The target is frataxin from Spironucleus salmonicida, possibly just one domain of the protein.

Target sequence: MTYSLQVTSVLNNIQSLVEKALNVDTQLSYGVLQFPANNGQYVLNKQNPTQQLWLSSPVSGPSHFDLVDGKFKRNGVEISDLLKRELGIE

The binder is an antibody Fv, starting as: VH: QVQLVQSGAEVKKPGSSVKVSCKASGGNFKEYIISWVRQAPGQGLEWMGGIDLLLREANYAQKFQGRVTITADESTSTAYMELSSLRSEDTAVYYCARQPAIIRKGLTFVWGQGTTVTVSS VL: QSVLTQPPSVSEAPRQRVTISCSGSSSKFESFIVNWYQQLPGKAPKLLIYYNNKRASGVSDRFSGSKSGTSASLAISGLQSEDEADYYCAATGRNSKIPVFGGGTQLTVL

Co-folded model of the target and the binder:
Amino acid sequence: MTYSLQVTSVLNNIQSLVEKALNVDTQLSYGVLQFPANNGQYVLNKQNPTQQLWLSSPVSGPSHFDLVDGKFKRNGVEISDLLKRELGIE
Amino acid sequence: QVQLVQSGAEVKKPGSSVKVSCKASGGNFKEYIISWVRQAPGQGLEWMGGIDLLLREANYAQKFQGRVTITADESTSTAYMELSSLRSEDTAVYYCARQPAIIRKGLTFVWGQGTTVTVSS
Amino acid sequence: QSVLTQPPSVSEAPRQRVTISCSGSSSKFESFIVNWYQQLPGKAPKLLIYYNNKRASGVSDRFSGSKSGTSASLAISGLQSEDEADYYCAATGRNSKIPVFGGGTQLTVL
């Protein structure tokens, strides 16, 4: 799969996870996913030049995740695992 | 029930090192931080450092930076604290404590039973 | 690092109410989360109050916590002899990475 397909799939999956688990409105447009949580605004933004997924979190601040085997990871930590922990999603 | 079981008491000579273990049972290992807190005889609680079990990131109190190393082994659900260059003033009870990385309902705060470390010549 | 100030000791009669204060020297204290721990003689600390004012499981409703501005308080009503212990506040940011402990308060029930 190309980066563009993989990052789009991951963003869609995160959007679904958040909307199903949290009763919040999300916005996903042009590779930017936004939603309110933890007294702030989460922003996930695709980064085509680096083939990364960037996170701005009101809890953990900015971080960059690399594409590894179809998943976006930072220091071995998948972005969805970090988000589940920050948002209290099982 | 969630429990933290620490390794047994140690008697050490000045200049040596000690490594204390803290085995966690129950709960999702990656939801928590393991902190190490010591208490010298007749004194208060003193935070030494801790490790985020998801991010595998350790943080240390400035006082112990360079002398303390905190690690964890996910496969055994065990955290370790090693304190080097021991001195008599390091004589204390060393506690591990498991706390939620993000505080929310359903997650628990648990302290280990303590490990007495005595540093004497 | 910030220091949390607690009175070294407090005392009060049985069945009365006592409060133990915990104050921070930094303006950042307002954004911190405060926990309270009880340490009975010879025992490991035990969580009483987390997230400023929430009681831990199994903790009597005689214990309550509050936080306002740069100060937090633990209140104990209906004092009993088994409440004699050391009490510690600890403050941390929301992600719980680096806590700051108070010096502890010795409670005597006279």
């Amino acid at each position: 799969m190309t980066y563009s397909l993989q990052v789009t799939s991951v963003l869609n999956n995160i959007q679904s996870l958040v909307e199903k688990a949290l009763n919040v409105d999300t916005q996903l447009s042009y590779g930017v996913l936004q939603f309110p949580a933890n007294n702030g605004q989460y922003v996930l933004n695709k980064q085509n030049p680096t083939q990364q997924l960037w996170l701005s979190s009101p809890v953990s601040g900015p971080s960059h995740f690399d594409l590894v085997d179809g998943k976006f990871k930072r220091n071995g930590v998948e972005i969805s695992d970090l988000l589940k922990r920050e948002l209290g999603i099982e | 029930q969630v429990q933290l079981v620490q390794s047994g008491a140690e008697v050490k000579k000045p200049g040596s090192s000690v490594k204390v273990s803290c085995k966690a049972s129950g709960g999702n290992f990656k939801e928590y931080i393991i902190s190490w807190v010591r208490q010298a005889p007749g004194q208060g609680l003193e935070w030494m450092g801790g490790i985020d079990l998801l991010l595998r990131e350790a943080n240390y109190a400035q006082k112990f930076q360079g002398r303390v190393t905190i690690t964890a082994d996910e496969s055994t659900s065990t955290a370790y604290m090693e304190l080097s260059s021991l001195r008599s003033e390091d004589t204390a009870v060393y506690y591990c404590a498991r706390q939620p990385a993000i505080i929310r309902k359903g997650l628990t705060f648990v302290w280990g039973q303590g490990t007495t470390v005595t540093v004497s010549s | 690092q910030s220091v949390l100030t607690q009175p070294p000791s407090v005392s009060e009669a049985p069945r009365q109410r006592v409060t133990i204060s915990c104050s921070g020297s930094s303006s950042k204290f307002e954004s911190f989360i405060v926990n309270w721990y009880q340490q009975l003689p010879g025992k490991a600390p035990k969580l009483l109050i987390y997230y400023n004012n929430k009681r831990a499981s199994g903790v009597s409703d005689r214990f309550s916590g509050s936080k306002s501005g740069t100060s937090a308080s633990l209140a104990i009503s209906g004092l009993q002899s088994e409440d004699e212990a050391d009490y510690y506040c600890a403050a941390t940011g929301r992600n719980s990475k680096i806590p700051v402990f108070g010096g502890g308060t010795q409670l005597t029930v006279l």

The site combines helical residues D81, L82, R85 and E86 with loops bearing N38, N39, S57 to G61, R74, N75, V77 and G88. Binder residues are marked heavy or light and numbered sequentially along each chain; unmarked residues belong to the target. All structures and outcomes are computed, with no experiment behind them.

## Mutant 1

Problem: True or false: light N95G weakens predicted binding.

Solution: True, and greatly. Light N95, in CDR-L3, only grazes V59, and the mutant cannot be placed reliably on the target. So faint a contact does not explain the loss.

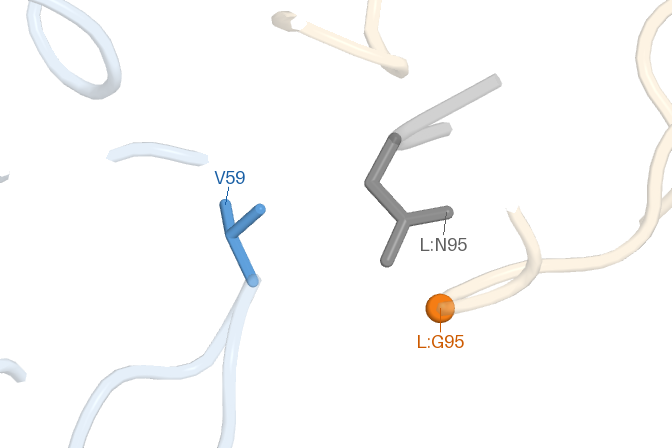
Light N95G near V59, overlaid on the earlier pose, with the old side chain gray, the new orange and target residues blue. Only one of the repeated predictions is pictured each time, with dashes for its possible hydrogen bonds; a bond that most other predictions lack is treated as absent in the text.

## Mutant 2

Problem: Should heavy L55Q be prioritized for synthesis?

Solution: No, predicted binding falls sharply. Heavy L55, in CDR-H2, rests against V77, and with glutamine no dependable pose emerges. A polar amide probably suits this hydrophobic contact poorly.

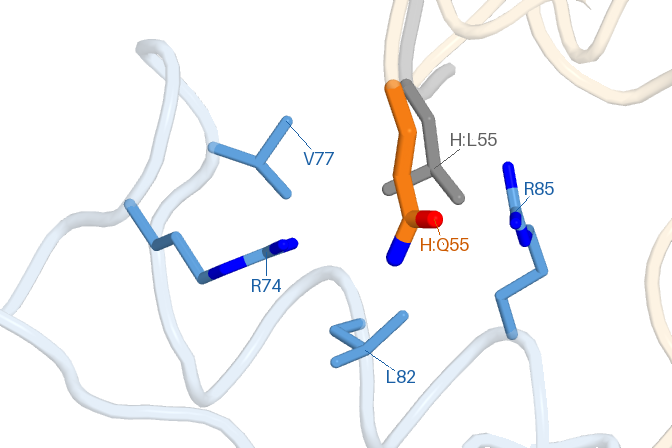
Heavy L55Q beside R74, V77, L82 and R85.

## Mutant 3

Problem: Where does heavy E57N + heavy A101S land relative to the working design?

Solution: Far below it in predicted binding. Heavy E57 in CDR-H2 forms a salt bridge with R74, and heavy A101 in CDR-H3 lies against R85. The mutant's placement is uncertain; lost charge, added polarity or both could be responsible.

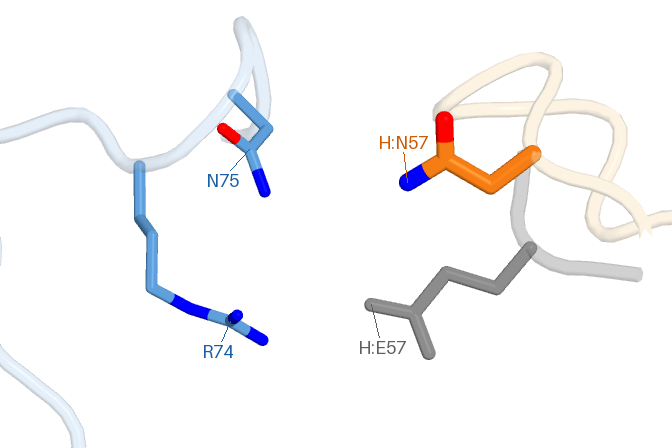
Heavy E57N near R74 and N75, overlaid on the earlier pose.

## Mutant 4

Problem: Is the target expected to be bound less tightly after heavy Y32H + heavy R104L + light N95T?

Solution: Yes, much less, with no reliable pose. Heavy Y32 (CDR-H1) and light N95 only brush R85 and V59, respectively. Heavy R104 (CDR-H3) hydrogen-bonds to the R85 backbone and contacts G88. Leucine's side chain cannot donate that bond, a plausible but unisolated cause.

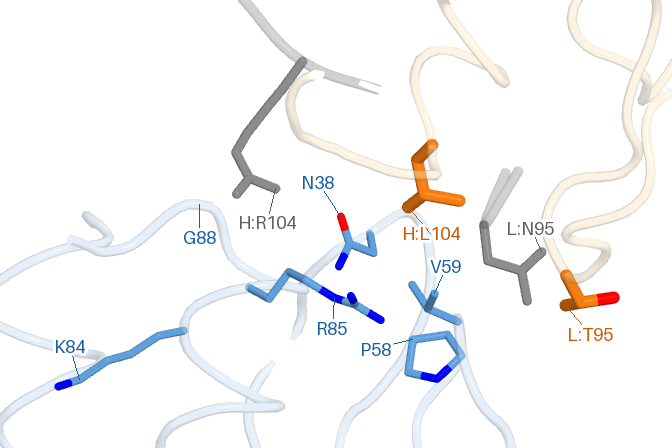
Heavy R104L and light N95T on the earlier pose, with N38, V59, R85 and G88.

## Mutant 5

Problem: True or false: light R94P makes a weaker binder in the model.

Solution: True, far weaker. Light R94 in CDR-L3 hydrogen-bonds to N38, whereas the mutant finds no convincing pose. Proline lacks a donor and restricts the backbone, and either could matter.

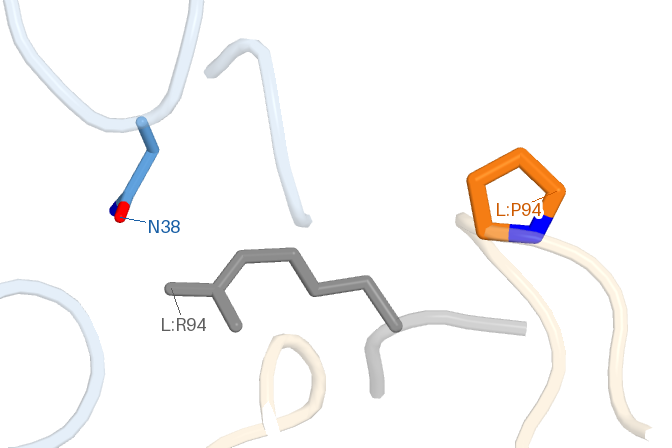
Light R94P near N38, overlaid on the earlier pose.

## Mutant 6

Problem: Does heavy L54M + heavy A101V deserve priority?

Solution: Yes, predicted binding rises greatly, and this becomes the working design. Heavy M54 in CDR-H2 covers V77, D81, L82 and R85 as leucine did, and heavy V101 still meets R85. Flexible methionine and larger valine may fit more snugly, though their shares cannot be separated here.

Nearby, heavy L55 gains contact with R74 and a backbone hydrogen bond to N75, while heavy R56 loses its bond to N75. Heavy E31 now meets R85, and heavy I102 leaves it.

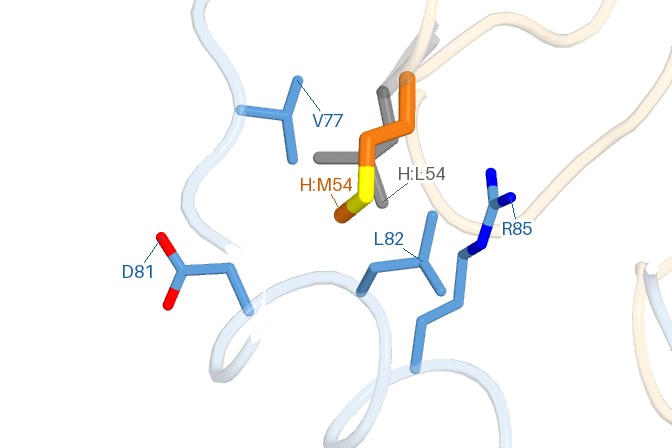
Heavy L54M among V77, D81, L82 and R85.

## Mutant 7

Problem: Where does light N95G land against the current working design?

Solution: Above it in predicted binding, so it is kept. Light N95 leans on G61 here; glycine instead makes a backbone-to-backbone hydrogen bond with P58, perhaps by letting the loop approach closer. Heavy E31 slips off R85. Comparison with mutant 1 shows how much a mutation depends on its background.

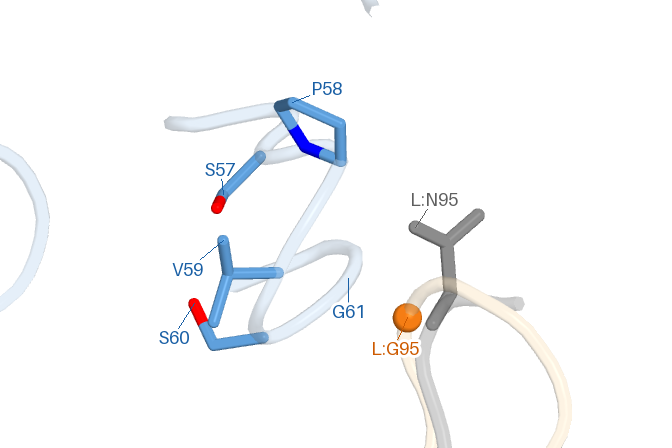
Light N95G beside the loop from S57 to G61.

## Mutant 8

Problem: Does heavy I102V + light P99V loosen the modelled binding?

Solution: No, it stays about as tight, and the working design stands. In CDR-H3, heavy V102 touches V59 and E86 just as isoleucine does, suggesting the extra carbon is dispensable. Light position 99 has no lasting target contact with either residue.

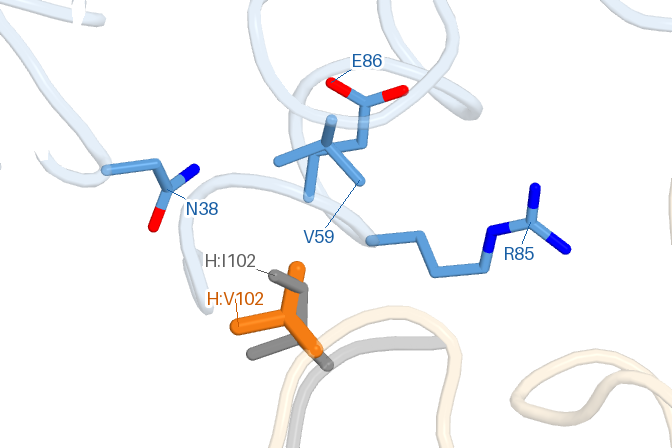
Heavy I102V with N38, V59, R85 and E86.

## Mutant 9

Problem: True or false: light R94A + light G95I lowers predicted affinity.

Solution: True. Light R94 hydrogen-bonds to the backbones of N38 and N39, while alanine merely skims V59. Light I95 trades glycine's bond to P58 for contact with G61. Losing hydrogen bonds at both positions probably outweighs the new packing.

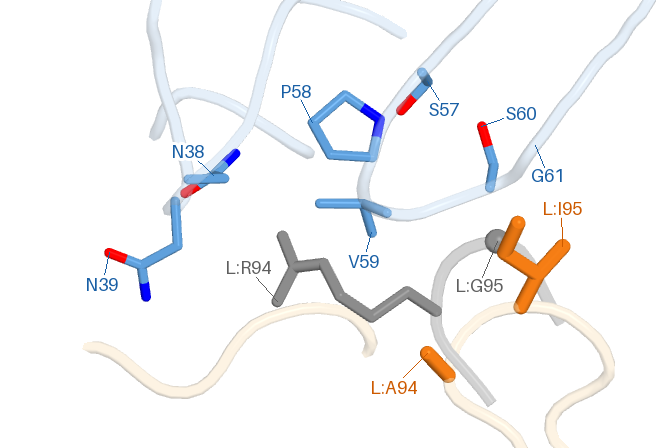
Light R94A and light G95I with N38, N39 and S57 to G61.

## Mutant 10

Problem: Should heavy K30G + heavy E31K be prioritized?

Solution: No, predicted binding falls. The backbone hydrogen bond to R85 passes from heavy position 30 to heavy K31 within CDR-H1. Heavy M54 loses D81, and heavy I102 exchanges E86 for N38, although light Y51 gains a bond to N39. Lysine near the positive R85 may be unfavorable, or glycine may loosen the loop.

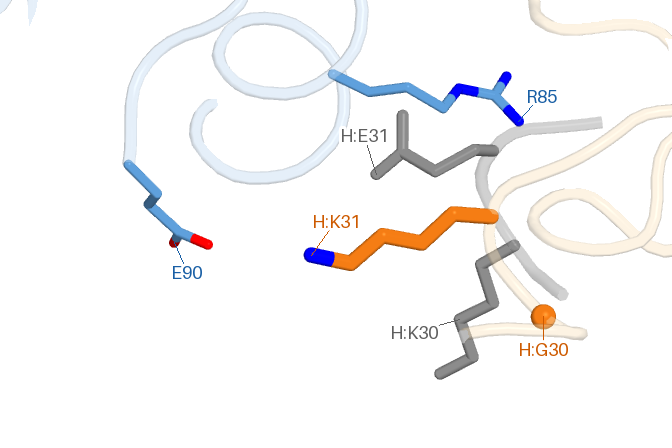
Heavy K30G and heavy E31K near R85 and E90.

## Mutant 11

Problem: How does heavy Y32K + heavy D52M compare with the working design?

Solution: Its predicted binding is far lower, with no trustworthy pose. Heavy D52 in CDR-H2 forms a salt bridge with R85, which heavy Y32 scarcely reaches. Removing the acid while adding a positive charge nearby probably disfavors that arginine.

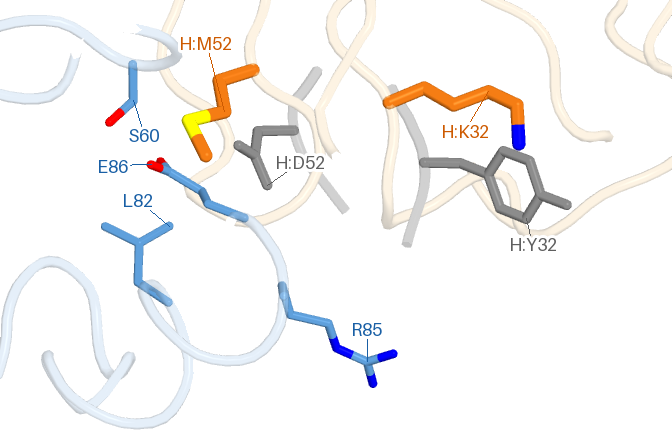
Heavy Y32K and heavy D52M on the earlier pose, with S60, L82, R85 and E86.

## Mutant 12

Problem: Is binding expected to loosen after heavy K30D + light G95W?

Solution: Yes. Heavy D30 preserves the hydrogen bond to R85, which uses its backbone. Light W95 spreads over S60, G61 and P62 but gives up the bond to P58. Bulk may hinder the loop's fit, though the charge reversal could also contribute.

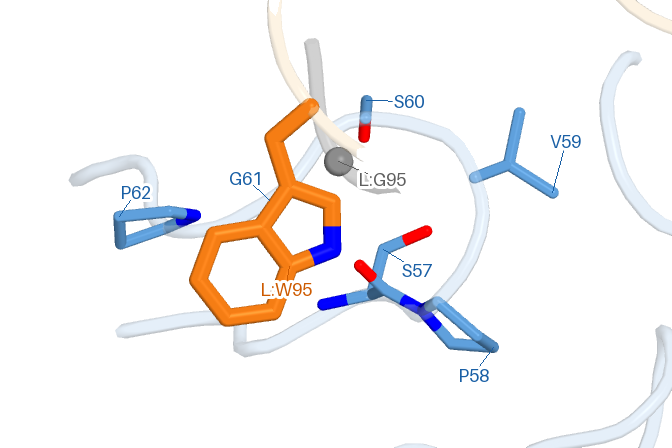
Light G95W along S57 to P62.

## Mutant 13

Problem: True or false: heavy M54L + light G95N reduces computed binding.

Solution: True, by a wide margin. Heavy L54 keeps V77, L82 and R85 but misses D81, and light N95 returns to G61 without the P58 bond. Heavy V101 is still present, so it apparently cannot sustain the gains alone.

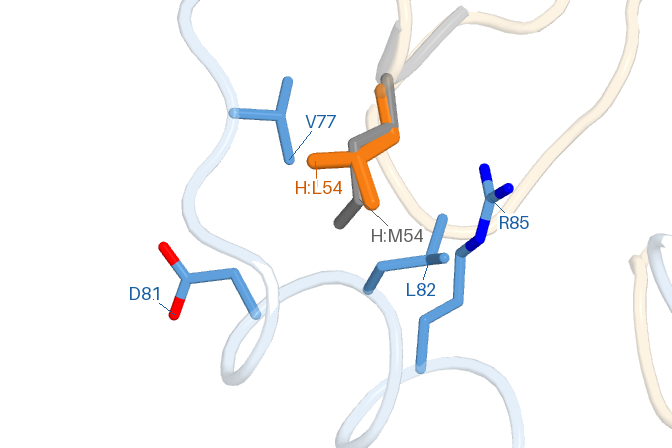
Heavy M54L among V77, D81, L82 and R85.

## Mutant 14

Problem: Is heavy E57V one to prioritize?

Solution: No, predicted binding drops steeply and the pose becomes uncertain. Valine cannot replace the salt bridge from heavy E57 to R74. This single mutation, consistent with mutant 3, suggests that an acid is needed here.

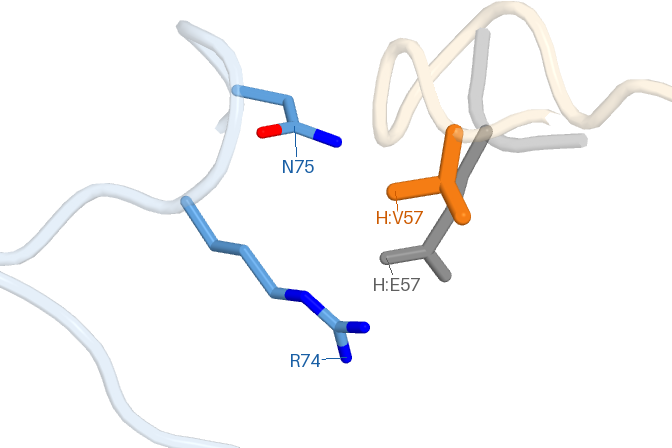
Heavy E57V near R74 and N75, overlaid on the earlier pose.

## Mutant 15

Problem: Where does heavy R56Q + heavy I102V + light G93E land?

Solution: Above the working design in predicted binding, and all three mutations are kept. Heavy R56 just grazes N75, and glutamine makes no persistent contact. Heavy V102 retains V59 and E86, while light position 93 stays clear of the target. These contacts do not explain the gain, though a more negative binder might suit R74 and R85.

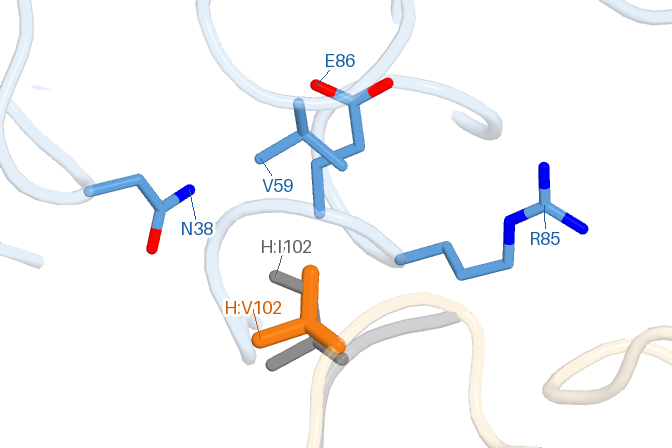
Heavy I102V with N38, V59, R85 and E86.

## Mutant 16

Problem: Will light G95Q leave the target less tightly bound in the model?

Solution: No, about equally, so glycine stays. Light G95 now only brushes S57 to G61, and glutamine brushes V59. Light R94 gains contacts with V59 and G61, and light S96 hydrogen-bonds to the V59 backbone, possibly compensating.

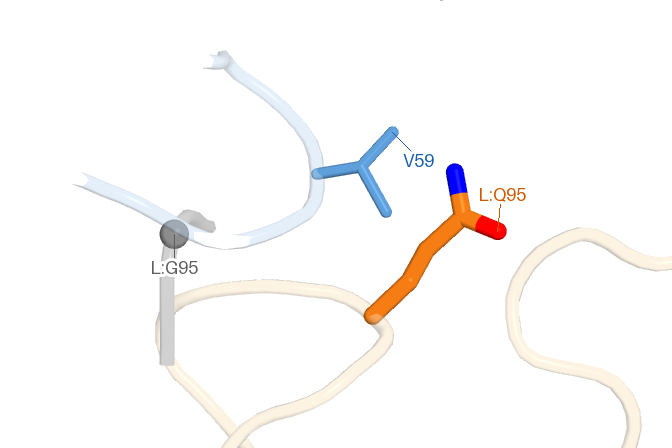
Light G95Q near V59, with the old binder overlaid on the new pose.

## What the target wants

The best design is mutant 15, with a confidently modelled interface and far stronger predicted binding than the start. It carries heavy L54M + R56Q + A101V + I102V and light G93E + N95G.

Final sequence: VH: QVQLVQSGAEVKKPGSSVKVSCKASGGNFKEYIISWVRQAPGQGLEWMGGIDLMLQEANYAQKFQGRVTITADESTSTAYMELSSLRSEDTAVYYCARQPVVIRKGLTFVWGQGTTVTVSS VL: QSVLTQPPSVSEAPRQRVTISCSGSSSKFESFIVNWYQQLPGKAPKLLIYYNNKRASGVSDRFSGSKSGTSASLAISGLQSEDEADYYCAATERGSKIPVFGGGTQLTVL

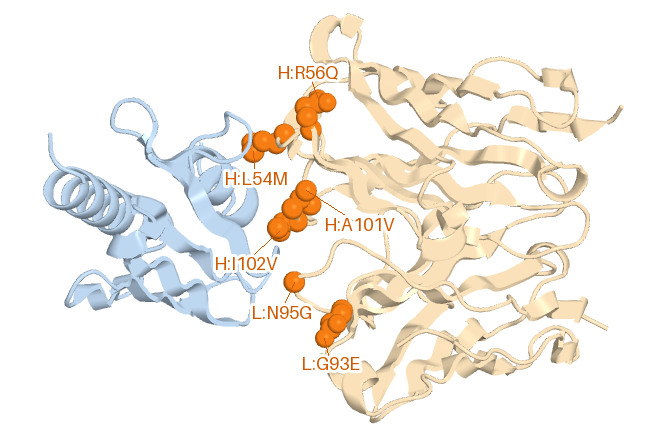
The final complex, with the target pale blue, the binder pale orange and side chains changed from the start as orange spheres.

The predictions favor an interface carried by the heavy chain and centered on R85. Acids at heavy 52 and 57 pair with R85 and R74. Heavy M54 and L55 supply hydrophobic packing over V77 and L82. Valines at heavy 101 and 102 cover R85 and the V59–E86 patch, with isoleucine apparently comparable at 102. Heavy R104 and the backbone of heavy K30 add hydrogen bonds to R85.

On the light chain, the predictions favor keeping R94, although it holds no steady contact in the final model. At light 95, glycine helps once heavy M54 and V101 are present, and glutamine does about as well in the final background.

The models argue against removing either acid, putting glutamine at heavy 55 or placing proline at light 94. Lysine at heavy 31 or 32, leucine at heavy 104 and bulky hydrophobes at light 95 also look unfavorable, but are seen only alongside other mutations.